The site on this 10.1 kDa protein poses a mixed chemical problem. A binder has to cover aromatic and aliphatic side chains scattered over loops, helices and strands, while also accommodating nearby arginines and a glutamate.

The target sequence is MEESGIVGFTVTGAVEKVTDFRTAPFCSQAVFAQMLGLEDITEDVVRGWVETKTIPTAKIGRRRVVNLHRIRRDLDRGKSIFCQGDYDGD

The starting minibinder, 92 residues long, is HNHKGKSYSDEKKDEVVNKMDEMLKKVVKLAKEETEESAEKAIKIANKAQKLMEKAIENSDDEDFAQLLKSTLGAIVMKVNQLIEKVEEKQQ

This is the structural model for those sequences.
């Protein structure tokens, strides 16, 4: 019997570990679009940034993912504008 | 590329990442509906995503892959929690 009537939510065993986005080193392009929280930034826009080397990436297997560690480091060093080609040959 | 042990191939890793990203997209669509039914469906998806991630991590020694899956599950969980909060606000 479900007493609350409110939808219960349980993610067993690892919730605290899987929700720490502030330190995650990578994320998929879909995740990056969602985490930016801007209505006009879709996964297609992020894919364009990846293809034009506007943001840094890493490869995990065959998949190209967003390199959050590098983004954070560049921001900490004063980067405020991301342009096409910024991550060419990096 | 060696298959000694039970480590996932690059192709299998890509398949898992695609599945989890697809699950995120479904949760995002459900979050726009803001109904108790959509919240229940989103929770079921989050639980399936967790099981998929746990299995994939157990079958891989690739820490970068594990961290990637954890970030996607975290995004799914965040969206589900936001949906639950919205649904609860409407019930008041």
């Amino acid at each position: 019997m479900e007493e609350s009537g409110i939808v219960g939510f349980t993610v067993t065993g690892a919730v605290e570990k899987v929700t720490d986005f502030r330190t995650a080193p990578f994320c998929s392009q879909a995740v990056f679009a969602q985490m930016l929280g801007l209505e006009d930034i879709t996964e297609d826009v992020v894919r364009g940034w990846v293809e034009t080397k506007t943001i840094p990436t890493a490869k995990i297997g065959r998949r190209r993912v967003v390199n959050l560690h590098r983004i954070r480091r560049d921001l900490d060093r004063g980067k405020s504008i991301f342009c096409q080609g910024d991550y060419d040959g990096d | 590329h060696n298959h000694k042990g039970k480590s996932y191939s690059d192709e299998k890793k890509d398949e898992v990442v695609n599945k989890m990203d697809e699950m995120l997209k479904k949760v995002v669509k459900l979050a726009k509906e803001e109904t108790e039914e959509s919240a229940e469906k989103a929770i079921k998806i989050a639980n399936k995503a967790q099981k998929l991630m746990e299995k994939a991590i157990e079958n891989s020694d690739d820490e970068d892959f594990a961290q990637l899956l954890k970030s996607t599950l975290g995004a799914i969980v965040m969206k589900v929690n936001q949906l639950i909060e919205k649904v609860e606000e409407k019930q008041q």

All structures and binding outcomes here are computed, not measured. The binder's first helix faces the target's Arg62, Arg63 and Glu43, its second reaches the target's Phe9, and its third runs across the target's Phe26 and Val31. Every edit is to the incumbent, the best binder so far.

With isoleucine in place of Thr72, alanine in place of Val77 and threonine in place of Val80, predicted affinity stands below the incumbent's. Thr72 rests on the target's Val31, and both valines on its Phe9. The mutant cannot be placed reliably, so thinner hydrophobic cover for Phe9 is only a possible cause.

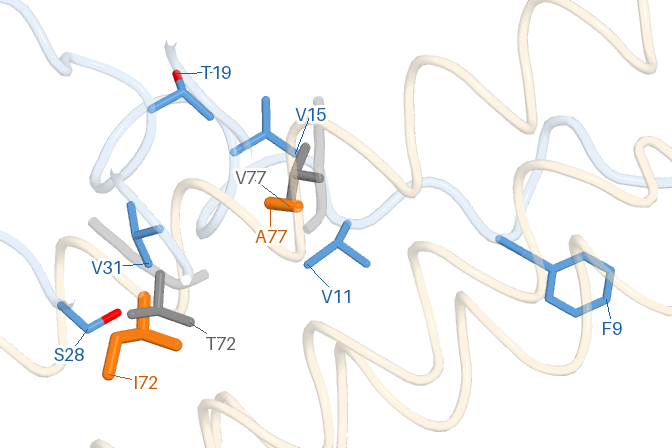
Alanine in place of Val77 and isoleucine in place of Thr72 near the target's Phe9 and Val31, with old side chains gray, new ones orange and target residues blue. These views use one predicted model apiece and draw its polar contacts as dashes; only those that persist from model to model count as bonds in the text.

Modelling puts aspartate in place of Glu11, isoleucine in place of Val17 and asparagine in place of Ala75 level with the incumbent. Asp11 gains a salt bridge to the target's Arg62, while Ile17 and Asn75 keep their predecessors' partners. Lost contacts with the target's Phe9 and Val18 may offset the bridge.

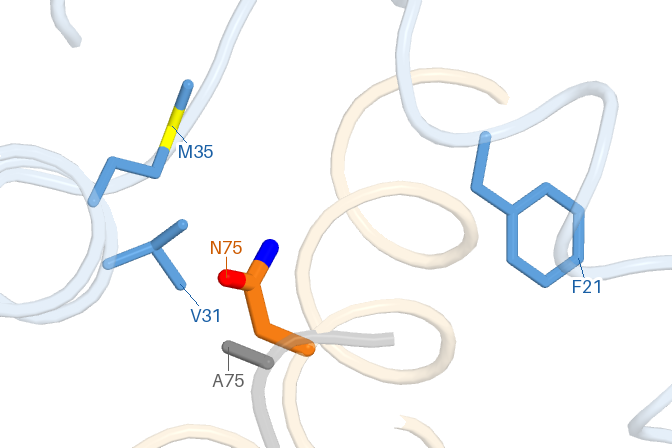
Asparagine in place of Ala75, with the target's Phe21, Val31 and Met35.

Valine in place of Glu36 and methionine in place of Ala75 give improved predicted binding. Alanine reaches only the target's Val31, whereas the long, flexible methionine also meets Phe21, Gln34 and Met35. Position 36 makes no lasting contact, so filling this largely hydrophobic patch is the likelier explanation. Both edits carry forward.

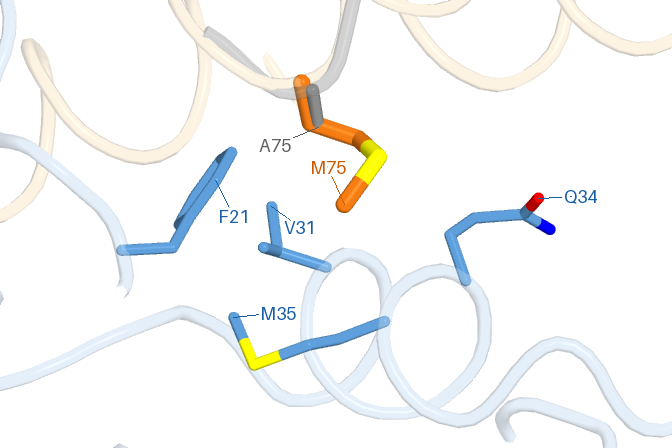
Methionine in place of Ala75, with the target's Phe21, Val31, Gln34 and Met35.

Aspartate in place of Gln67 and tyrosine in place of Leu73 are predicted to leave binding unchanged. Asp67 still lies against the target's Pro25. Tyr73 gives up leucine's contacts with the target's Val15 and Val18, which suggests that these contribute little.

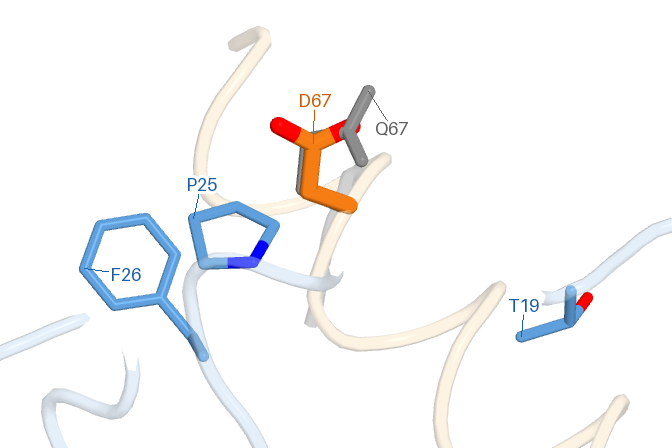
Aspartate in place of Gln67, beside the target's Pro25 and Phe26.

Swapped into the incumbent, proline in place of Val28 and phenylalanine in place of Gly74 impair modelled binding. Pro28 still touches the target's Gln34, and the new ring reaches its Thr19 and Phe21. However, the binder's Ser71 and Lys79 lose their hydrogen bonds to the target. Proline may distort the first helix, or the ring may displace the third.

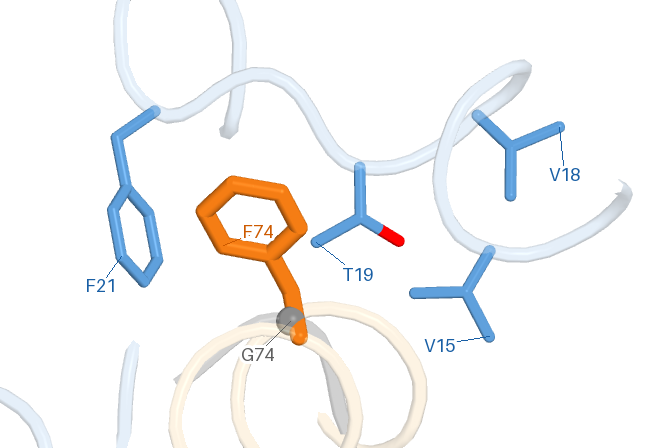
Phenylalanine in place of Gly74, near the target's Thr19 and Phe21.

With isoleucine in place of Lys13, arginine in place of Lys25 and lysine in place of Glu88, computed affinity stands above the incumbent's. Arg25 keeps the salt bridge to the target's Glu43, Ile13 grazes its Ile60 and Gly61, and position 88 loses a faint contact. Elsewhere, the binder's Asp14 gains a bridge to the target's Arg62, and its Asp21 no longer sits close to the like-charged Glu43. Better electrostatics may be responsible, though no edit is isolated. All three carry forward.

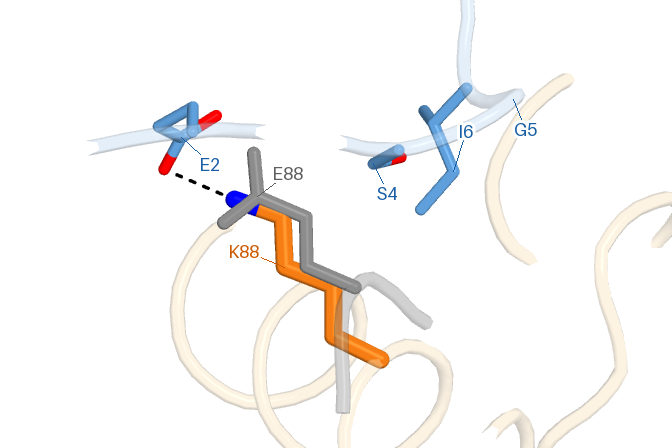
Lysine in place of Glu88, near the target's Ser4 and Ile6.

The calculation places histidine in place of Val28 and tyrosine in place of Leu68 far below the incumbent. Val28 touches the target's Gln34, while Leu68 nestles among its Phe26, Cys27, Ser28, Ile60 and Val65. No dependable pose emerges, but a bulky phenol plausibly overfills that pocket.

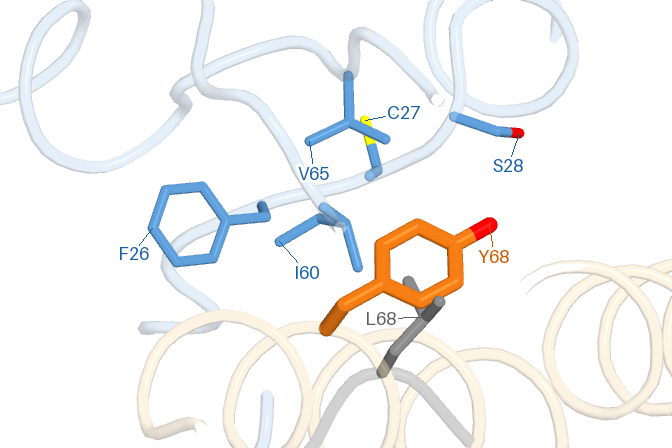
Tyrosine in place of Leu68, with the target's Phe26, Cys27, Ser28, Ile60 and Val65.

For serine in place of Asp64, arginine in place of Leu68 and isoleucine in place of Met75, the prediction is much poorer binding. Again the binder's placement is uncertain. Arginine would bring charge into the leucine's mostly nonpolar pocket, and isoleucine lacks methionine's reach, so either could be costly.

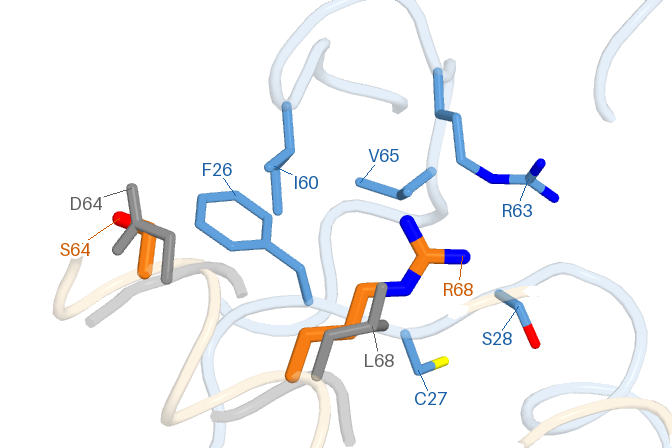
Arginine in place of Leu68 and serine in place of Asp64, near the target's Phe26, Ile60 and Val65.

Alanine in place of Val17, lysine in place of Gln50 and leucine in place of Glu54 are expected to leave binding as it is. Ala17 still meets the target's Arg63. Lys50 trades contact with the target's Val11 for a brush with Thr12, and position 54 stays unengaged. These positions seem permissive.

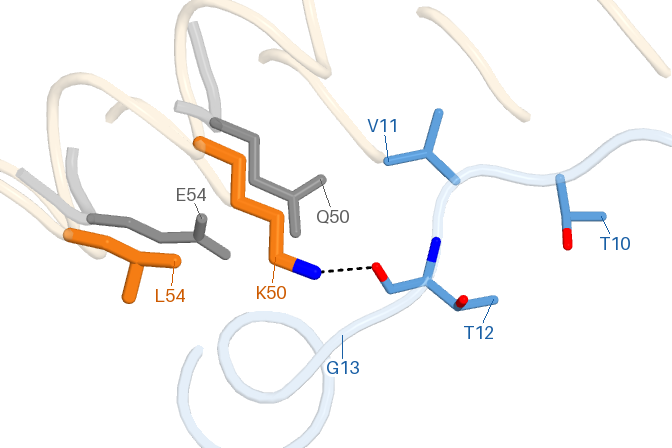
Lysine in place of Gln50 and leucine in place of Glu54, near the target's Val11 and Thr12.

Introducing valine in place of Ile43 and leucine in place of Ile84 does not appreciably alter predicted binding. The shorter Val43 lets go of the target's Phe9, while Leu84 keeps Phe9 but loses Ile6. This end of the interface apparently tolerates some loosening.

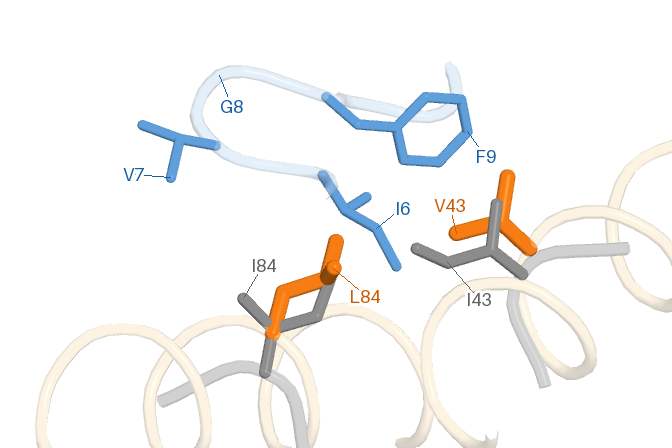
Leucine in place of Ile84 and valine in place of Ile43, near the target's Ile6 and Phe9.

With proline in place of Ile13, valine in place of Ile43 and alanine in place of Gly74, expected affinity falls below the incumbent's. Ala74 meets the target's Phe21, and Val43 this time keeps Phe9. Pro13 makes no contact, and the binder's nearby Asp10 leaves the target's Gly61 and Arg62. Proline may disturb the helix, although crowding at position 74 remains possible.

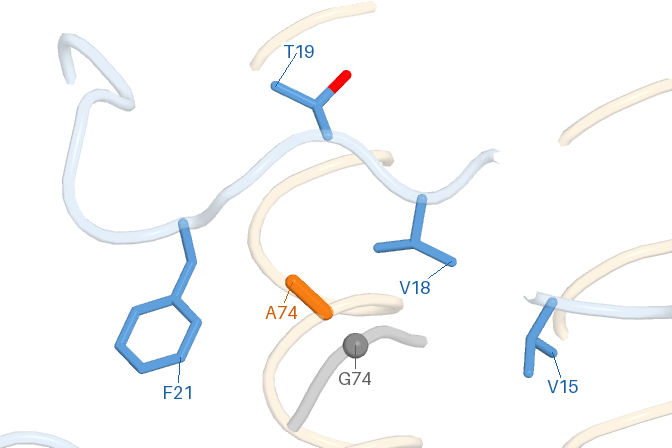
Alanine in place of Gly74, near the target's Val18 and Phe21.

Glutamine in place of Glu11, lysine in place of Glu40 and serine in place of Asp64 come out level with the incumbent in the model. Position 11 still only skims the target's Arg62, Lys40 settles against its Gly5, and Ser64 keeps Ile60 but loses Phe26. Serine's acceptability here points to the other edits in the earlier Arg68 mutant.

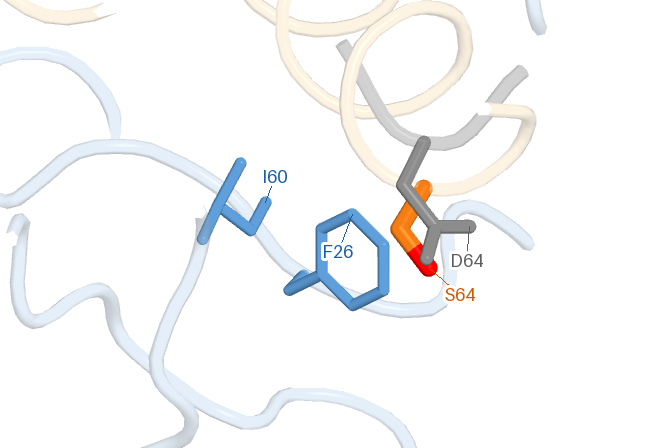
Serine in place of Asp64, with the target's Phe26 and Ile60.

Glutamate in place of Asp10, lysine in place of Glu40 and phenylalanine in place of Leu68 give far poorer predicted binding. Glu10 loses the target's Gly61 and scarcely reaches Arg62, while Lys40, tolerated before, now touches the target's Phe9. Phe68 keeps all of leucine's partners, so the contacts hardly explain the size of the drop. Still, every mutant replacing Leu68 has fared badly, which suggests a strict shape requirement.

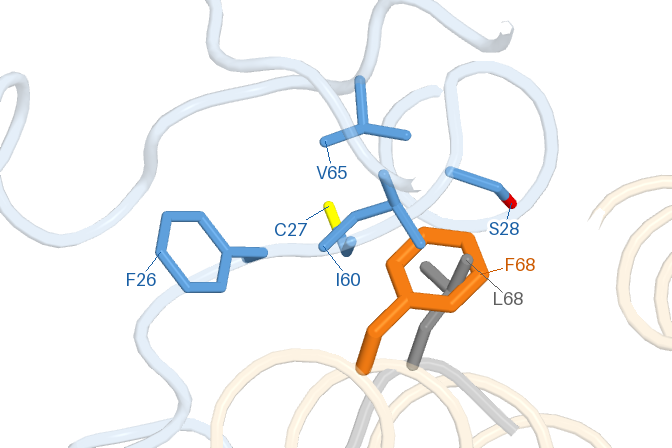
Phenylalanine in place of Leu68, with the target's Phe26, Cys27, Ser28, Ile60 and Val65.

Glutamate in place of Asp14, arginine in place of Asn18 and valine in place of Phe65 are predicted to weaken binding. The salt bridges from position 14 to the target's Arg62 and Arg63 disappear, as does the hydrogen bond from position 18 to Arg63. Val65 only grazes the target's Ile60. Glutamate keeps the charge, so geometry probably matters too, and Arg18 may repel the target's arginines.

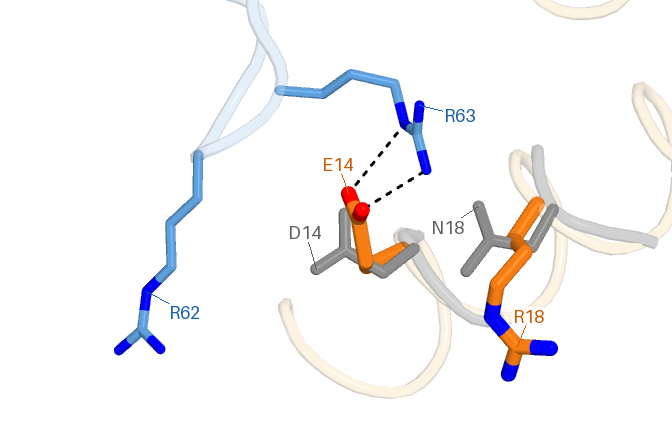
Glutamate in place of Asp14 and arginine in place of Asn18, with the target's Arg62 and Arg63.

Putting lysine in place of Arg25 and glycine in place of Ser71 impairs computed binding. Lysine still bridges to the target's Glu43, but the binder's Asp21 is again close to that carboxylate. Glycine loses serine's hydrogen bond to the target's Phe26 backbone and its contact with Cys27, and may also loosen the helix. Either edit could be responsible.

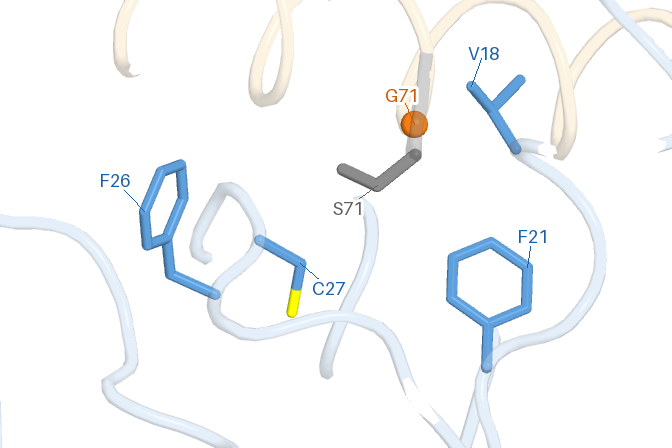
Glycine in place of Ser71, near the target's Phe26 and Cys27.

With aspartate in place of Gln67 and leucine in place of Glu85, predicted affinity stands level with the incumbent's. Asp67 again keeps the target's Pro25, a contact seemingly indifferent to the added charge. Neither residue at position 85 engages the target.

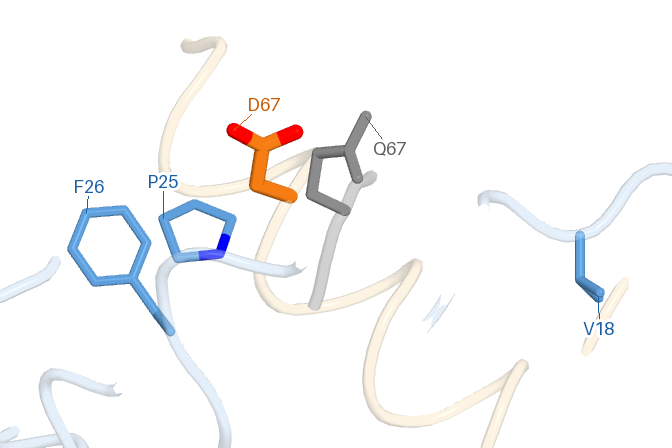
Aspartate in place of Gln67, with the target's Val18, Pro25 and Phe26.

Modelling ranks leucine in place of Val17 and valine in place of Ser71 alongside the incumbent. Leu17 stays against the target's Arg63. Val71 gives up the backbone hydrogen bond but meets the target's Phe21 and Ala24, so compact nonpolar contact may be able to substitute for it.

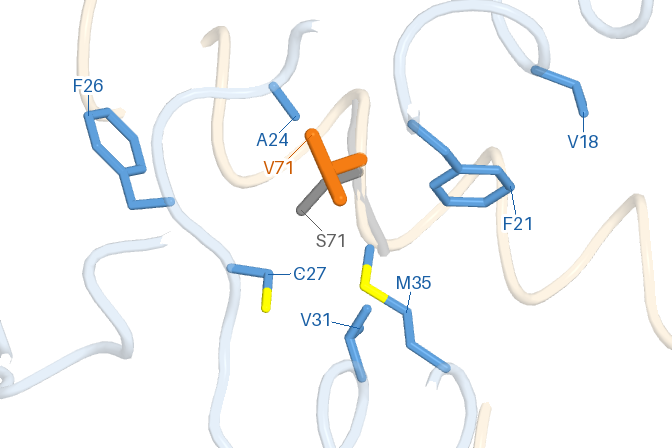
Valine in place of Ser71, near the target's Phe21, Ala24 and Phe26.

For glutamine in place of Asn18, leucine in place of Glu40 and methionine in place of Ser71, the computed result is poorer binding. Gln18 loses the hydrogen bond to the target's Arg63, and Leu40 makes no steady contact. Met71 exchanges serine's hydrogen bond for broad contact with the target's Phe21, Ala24, Cys27, Val31 and Met35. That extra contact evidently fails to cover the losses, or methionine is too large here.

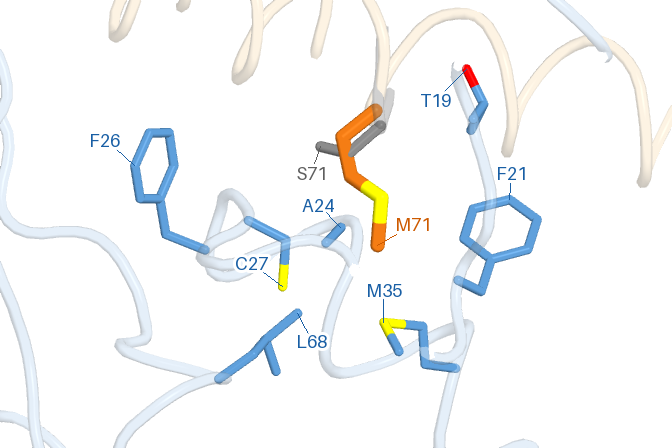
Methionine in place of Ser71, near the target's Phe21, Ala24, Cys27 and Met35.

The best design overall carries Ile13, Arg25, Val36, Met75 and Lys88. It is predicted to bind far better than the start, with a confidently modelled interface.

Its sequence is HNHKGKSYSDEKIDEVVNKMDEMLRKVVKLAKEETVESAEKAIKIANKAQKLMEKAIENSDDEDFAQLLKSTLGMIVMKVNQLIEKVKEKQQ

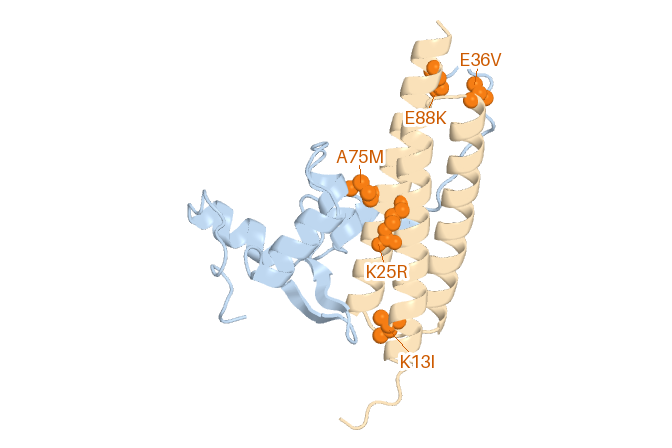
The final complex, with the target pale blue, the binder pale orange and side chains that differ from the start as orange spheres.

The predictions favor a binder with leucine at 68, in the pocket formed by the target's Phe26, Ile60 and Val65, and methionine at 75, reaching its Phe21, Val31 and Met35. They favor a small side chain at 71, either serine or valine, and some hydrophobic cover for the target's Phe9. On the polar side, they favor the short Asp14 against the target's Arg62 and Arg63, Asn18 bonding to Arg63, and Arg25 opposite the target's Glu43. Binder positions 11, 17, 64 and 67 appear forgiving. Because the edits came in groups, these assignments remain inferences. The modelled results argue against aromatic or charged residues at 68, longer side chains at 14 and 18, and proline within the first helix, especially alongside added bulk at 74.